# Designing a nanobody against the 24 kD subunit of NADH:ubiquinone oxidoreductase

The target is the 24 kD subunit of NADH:ubiquinone oxidoreductase from Bacillota, or possibly one domain of it. The binder is a nanobody (VHH) of 114 residues.

Target sequence: MLVIQICVGSSCFLRGSREVIETVEKLINHYRLDDVVVLKGSFCMEHCNDGVTLKIGDKTFTGVNRESITGLFEKEVFEQLYGVKNDEPDQHK

Starting nanobody: QVQLVETGGGLVQPGGSLRLSCTASGFPLYLFDQTWYRQAPGKQRELVAVIEWGDNNPNYTDSVRGRFTISRDNTKNMVYLQMNSLKPEDTAVYYCNVEGNESWGQGTQVTVSS

Numbering runs sequentially along each chain and follows no antibody scheme. All structures and all effects on binding described here are computed, and none is measured in the laboratory.

The site on the target combines helical residues F13, I21 and E25, a strand running through V38, L39, K40 and G41, and loop residues M1, V8 and F43. It is largely hydrophobic, with charges at E25 and K40.

In the starting nanobody, CDR1 supplies F27, Y30, L31 and F32, which between them reach target V8, I21, E25 and the stretch from L39 to F43. W53 in CDR2 lies along the strand. Framework residue V2 and CDR3 residues V98 and N101 gather around target F43, while binder E99 forms a salt bridge with target K40.

Each round mutates the best design so far, called the parent, and is compared with it.

## Round 1: G26R + Y30R + F32L

With G26R + Y30R + F32L, all in CDR1, predicted binding is essentially unchanged. Binder G26 only grazes target L14, whereas R26 rests against target F13. R30 replaces the tyrosine's hydrogen bond to target E25 with a salt bridge. L32 keeps the phenylalanine's contacts with target G41 and F43 but loses V8 and S42.

Gains and losses may cancel, or each may simply be small. The starting design remains the parent.

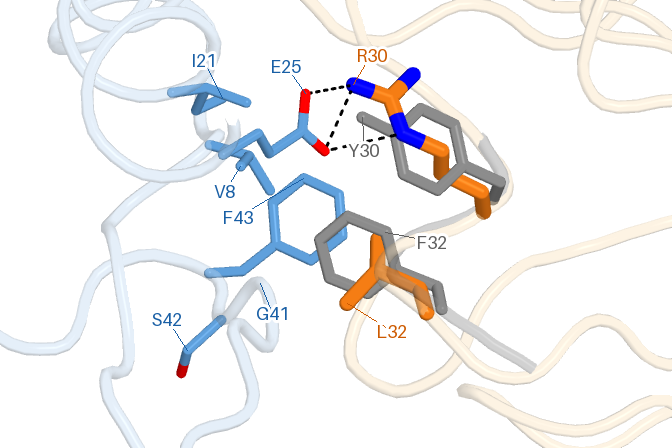
F32L and Y30R near target V8, I21, E25 and G41 to F43, with old side chains in gray, new ones in orange and target residues in blue. In every panel, a dashed line is a polar contact in that particular model; the text goes by what most predictions agree on, which may be fewer bonds.

## Round 2: P28R + Y30R + F32L

P28R + Y30R + F32L is predicted to diminish binding, and the parent stays. In the parent, CDR1 residue P28 just brushes target I21. The variant cannot be placed reliably on the target, so its contacts are unknown.

Y30R and F32L are tolerated in round 1, which casts suspicion on P28R, although the absence of G26R could also matter. Proline restricts the backbone, and replacing it may loosen the loop.

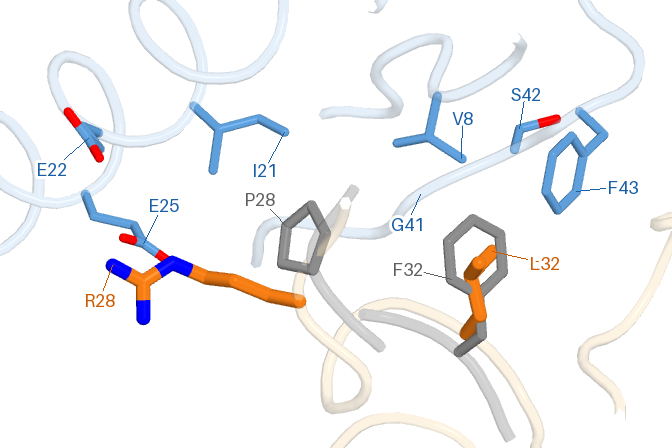
F32L and P28R, shown with target V8, I21, E22, E25 and G41 to F43.

## Round 3: L31W + N101E

Predicted binding is reduced by L31W + N101E, so neither mutation is kept. The parent's L31, in CDR1, nestles against target I21, L39 and K40, and its backbone hydrogen-bonds to that of G41. N101, in CDR3, touches target F43.

No dependable binding geometry emerges for the variant. Tryptophan may be too bulky for the leucine's place, and glutamate may be poorly suited to an aromatic neighbor, but the effects cannot be separated.

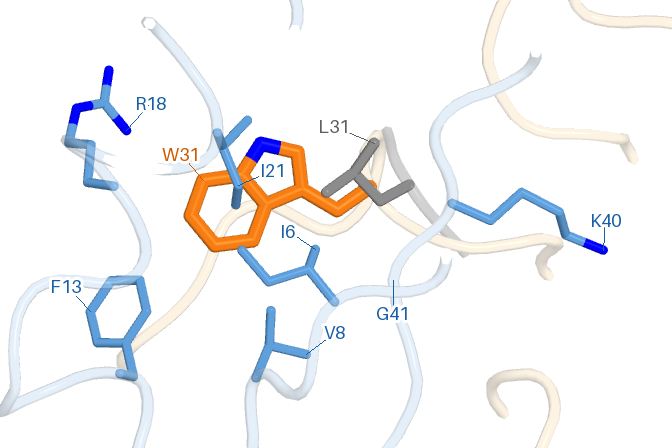
L31W among target I6, V8, F13, R18, I21, K40 and G41.

## Round 4: L31E + E99Q

L31E + E99Q also lowers predicted binding and is set aside. The first mutation puts a charge where leucine meets the hydrophobic target residues I21 and L39. The second removes the CDR3 charge that pairs with target K40. Either could be costly, and the variant's position is too uncertain to show which.

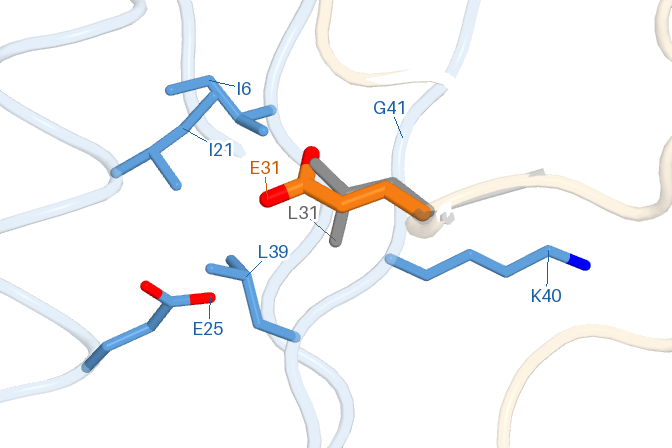
L31E, with the variant laid onto the earlier design's pose, beside target I6, I21, E25 and L39 to G41.

## Round 5: L31E

On its own, L31E is predicted to diminish binding, again leaving the placement on the target unclear. This mutation is therefore enough to do harm even with binder E99 intact.

A likely reason is that a carboxylate gives up favorable hydration when buried against target I21 and L39. The nearby target K40 apparently does not compensate. The parent keeps L31.

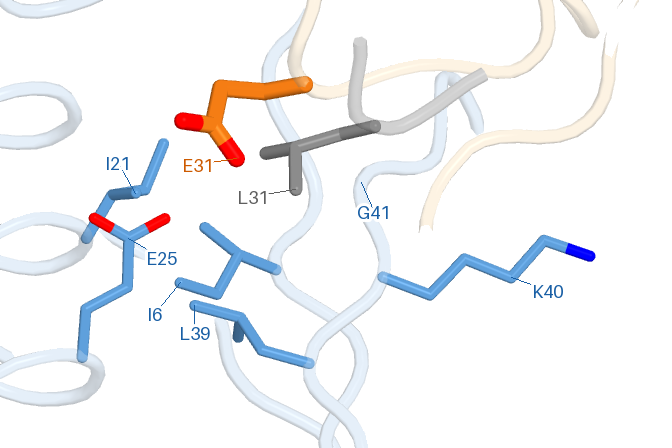
L31E with target I6, I21, E25 and L39 to G41.

## Round 6: G26V + F27A

G26V + F27A leaves predicted binding about where it is. In CDR1, position 26 trades a glancing contact with target L14 for one with F13. Shortening binder F27 to alanine removes its packing against target V8 and leaves it without a stable partner.

That contact seems dispensable in this parent, unless the valine offsets its loss. The starting design is retained.

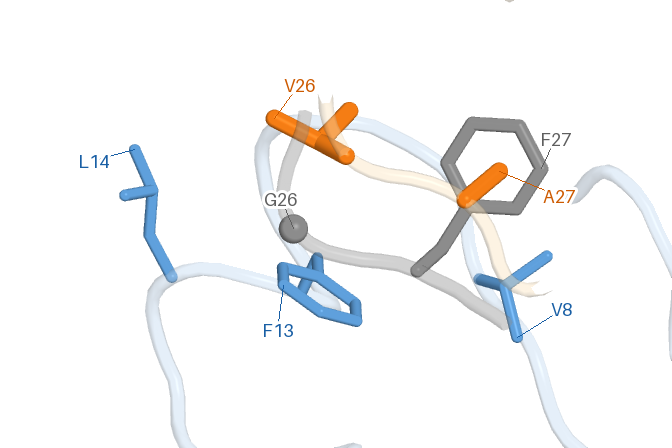
F27A and G26V next to target V8, F13 and L14.

## Round 7: G54H

G54H, in CDR2, is predicted to boost binding greatly. Neither the glycine nor the histidine makes a consistent contact with the target here. The new contact appears in CDR1, where binder F27 now leans on target F43.

Direct contacts at position 54 do not explain the gain. Replacing a flexible glycine may restrict CDR2 and shift how the whole nanobody sits. The G54H design becomes the parent.

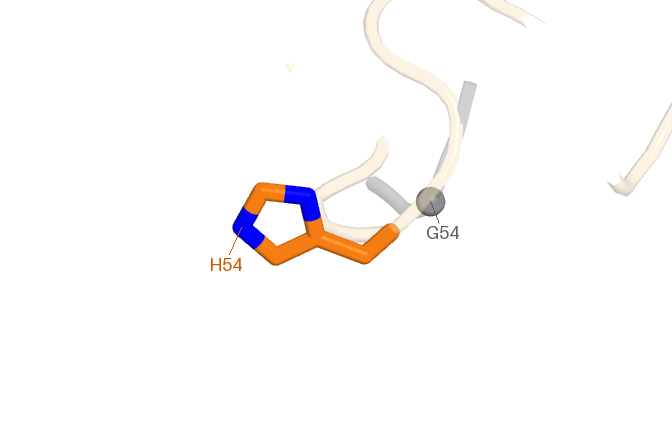
G54H, with no target residue close enough to be drawn.

## Round 8: L31H + W53E

Predicted binding falls sharply with L31H + W53E, and both are discarded. In this parent, L31 contacts target I21, L39 and G41. W53 covers target V38 and K40 and hydrogen-bonds to the backbone of L39.

The variant has no trustworthy docked structure. Making both residues more polar plausibly strips hydrophobic cover from the strand, though the blame cannot be divided.

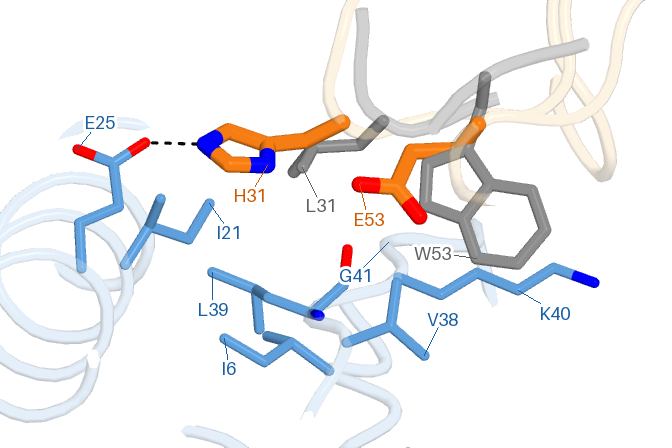
L31H and W53E, shown with target I6, I21, E25 and V38 to G41.

## Round 9: L31T + G100N

L31T + G100N strongly reduces predicted binding, so the parent stands. T31 preserves the backbone hydrogen bond with target G41, touches L39 and K40, and adds a backbone hydrogen bond to K40. However, it no longer reaches I21, which binder P28 now contacts. Binder W53 also loses its hydrogen bond to target L39. In CDR3, N100 skims target F43 just as the glycine does.

A new hydrogen bond does not guarantee a better interface. Threonine may be too short to fill the leucine's space, although G100N could contribute to the loss.

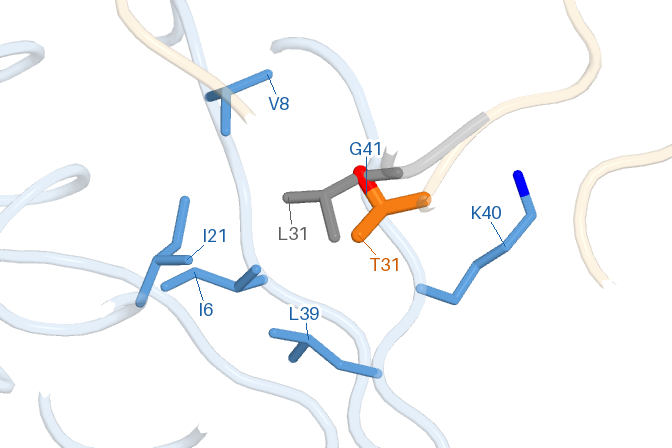
L31T among target I6, V8, I21 and L39 to G41.

## Round 10: F32V

F32V alone is predicted to diminish binding severely and is not adopted. The parent's F32 spreads from CDR1 across target V8, G41, S42 and F43, while the valine variant cannot be positioned with any certainty. In this parent, the smaller, branched side chain may leave a gap or disturb the loop's shape.

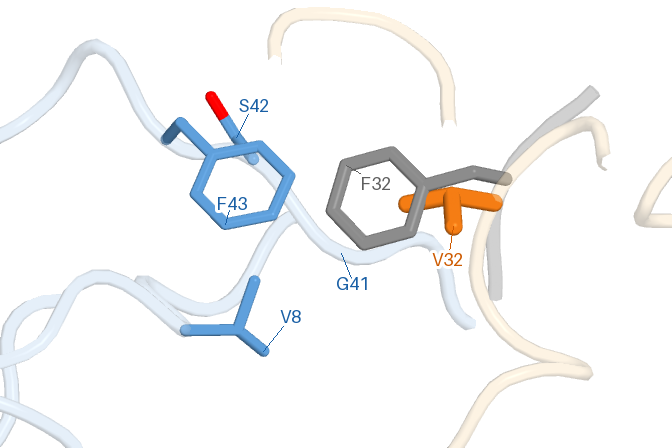
F32V beside target V8 and G41 to F43.

## Round 11: F32V + Q34M + E52D

With F32V + Q34M + E52D, predicted binding is improved. Of the phenylalanine's partners, V32 retains only target G41, and the salt bridge between binder E99 and target K40 disappears. Position 34 in CDR1 and position 52 in CDR2 have no lasting target contact before or after.

The contacts do not account for this result. Comparison with round 10 shows that Q34M, E52D or both turn a damaging mutation into part of a favorable set, perhaps by changing how the loops are supported. All three pass into the new parent.

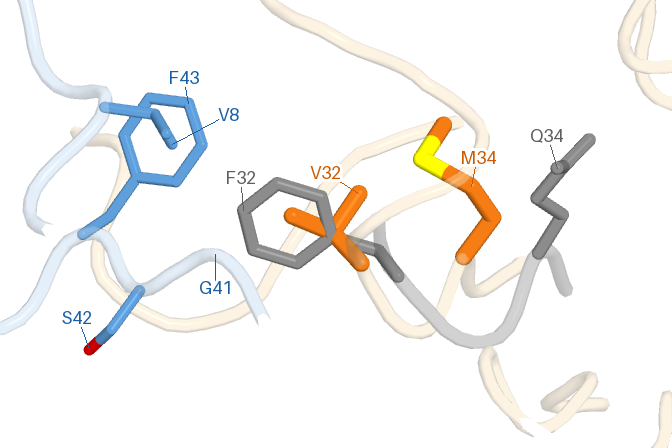
F32V and Q34M, shown with target V8 and G41 to F43.

## Round 12: F27L + N101I

F27L + N101I brings a large drop in predicted binding and is rejected. L27 in CDR1 and I101 in CDR3 both still touch target F43, as the residues they replace do, but binder V2 loses its contact with that ring.

The arrangement around F43 may depend on shape more than on hydrophobicity alone. F27A is tolerated in round 6, but that precedes F27's contact with F43. Neither mutation can be singled out.

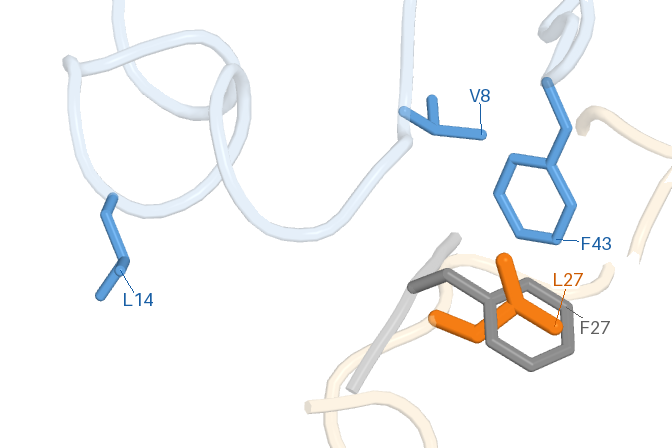
F27L near target V8, L14 and F43.

## Round 13: L29F + W53S

L29F + W53S is predicted to boost binding. CDR1 position 29 stays out of regular contact with the target as either residue. In CDR2, S53 gives up the tryptophan's packing and its hydrogen bond to target L39, keeping only a faint touch on K40. Meanwhile binder D52 gains a salt bridge with target K40.

Removing the bulky ring may let the aspartate approach the lysine, and F29 may support CDR1 from within. The pair shares the credit, and this design becomes the parent.

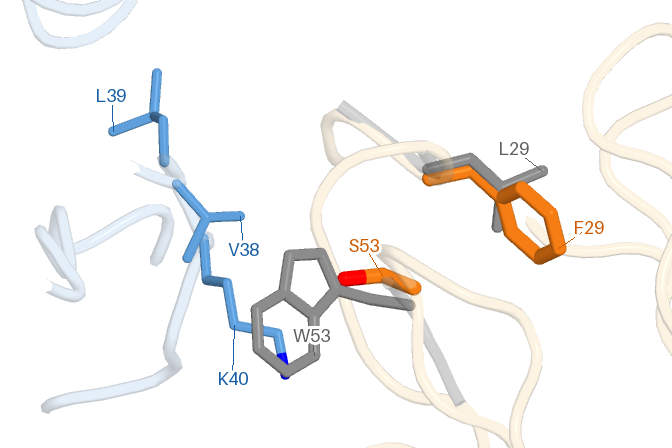
W53S and L29F, shown with target V38, L39 and K40.

## Round 14: F27W + Y30H + L31P

Predicted binding is much reduced by the CDR1 mutations F27W + Y30H + L31P, and none is carried forward. W27 keeps target F43 and adds V8, while H30 maintains the hydrogen bond to target E25 and also lies against it. P31 retains the backbone hydrogen bond with target G41 but loses the leucine's contacts with I21 and L39.

That lost packing is the most evident suspect. As in round 9, the backbone bond alone seems insufficient.

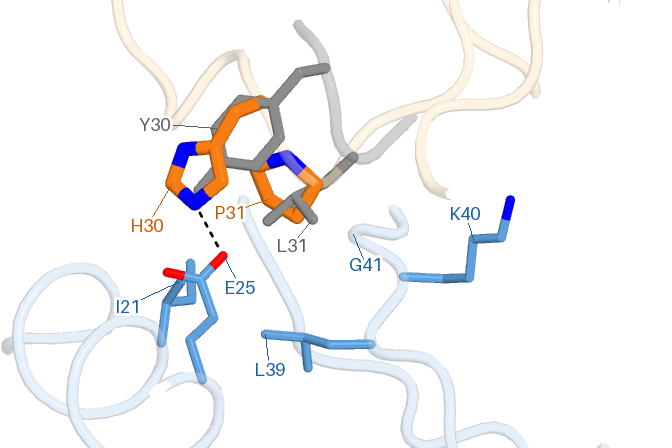
L31P and Y30H with target I21, E25 and L39 to G41.

## Round 15: P28I

P28I is predicted to diminish binding, so proline stays. In the current parent, this CDR1 proline sits against target V8 and F13, whereas isoleucine contacts target R18 instead. The compact ring probably suits that hydrophobic patch and holds the loop in shape, a reading consistent with round 2.

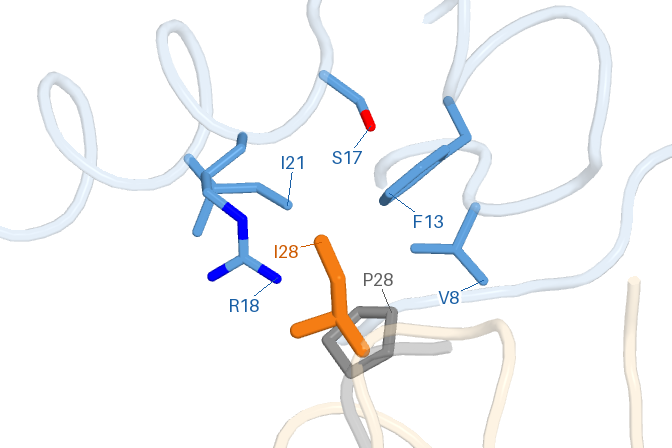
P28I among target V8, F13, S17, R18 and I21.

## Round 16: L31F + D33A

With L31F + D33A in CDR1, predicted binding is substantially reduced, and the parent is kept. The parent's L31 fits against target I21 and L39, and its D33 forms a salt bridge with target K40.

The variant's placement is unresolved. Alanine cannot form the salt bridge, and phenylalanine may crowd the leucine's niche, so either could explain the loss.

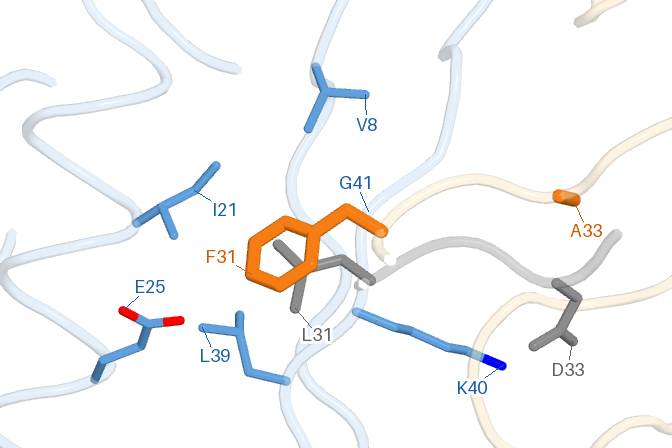
L31F and D33A with target V8, I21, E25 and L39 to G41.

## The resulting design

The best design is the one from round 13, carrying L29F + F32V + Q34M + E52D + W53S + G54H. Its predicted binding is greatly improved over the start, and its interface is modelled with confidence. Binder H54, which has no stable partner when introduced, now rests against target M1 and V38.

Final nanobody: QVQLVETGGGLVQPGGSLRLSCTASGFPFYLVDMTWYRQAPGKQRELVAVIDSHDNNPNYTDSVRGRFTISRDNTKNMVYLQMNSLKPEDTAVYYCNVEGNESWGQGTQVTVSS

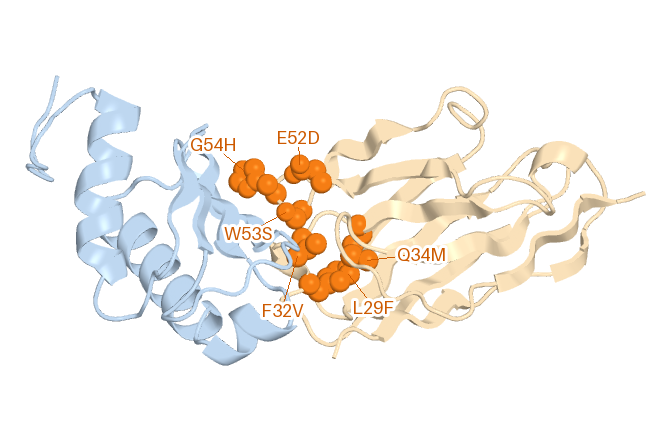
The whole final complex, with the target in pale blue, the binder in pale orange and side chains that differ from the start as orange spheres.

## What this target wants from a binder

The predictions favor leucine at binder position 31, with its side chain against target I21 and L39 and its backbone bonded to G41. Every variant that replaces it fares worse, although only glutamate is tested alone. They also favor proline at 28 against target V8 and F13, and the cluster of binder V2, F27, V32, V98 and N101 around target F43.

On the polar side, the favored design offers target K40 the aspartates D33 and D52, with a small serine at 53, and offers target E25 a hydrogen bond from Y30. Histidine at 54 in place of glycine gives the clearest predicted gain from a single mutation.

The predictions argue against charge or a change of size at 31, against replacing P28, and against altering F27 and N101 together. They favor valine at 32 only when it comes with M34 and D52, so residues that seem remote from the target should be judged together with those that touch it.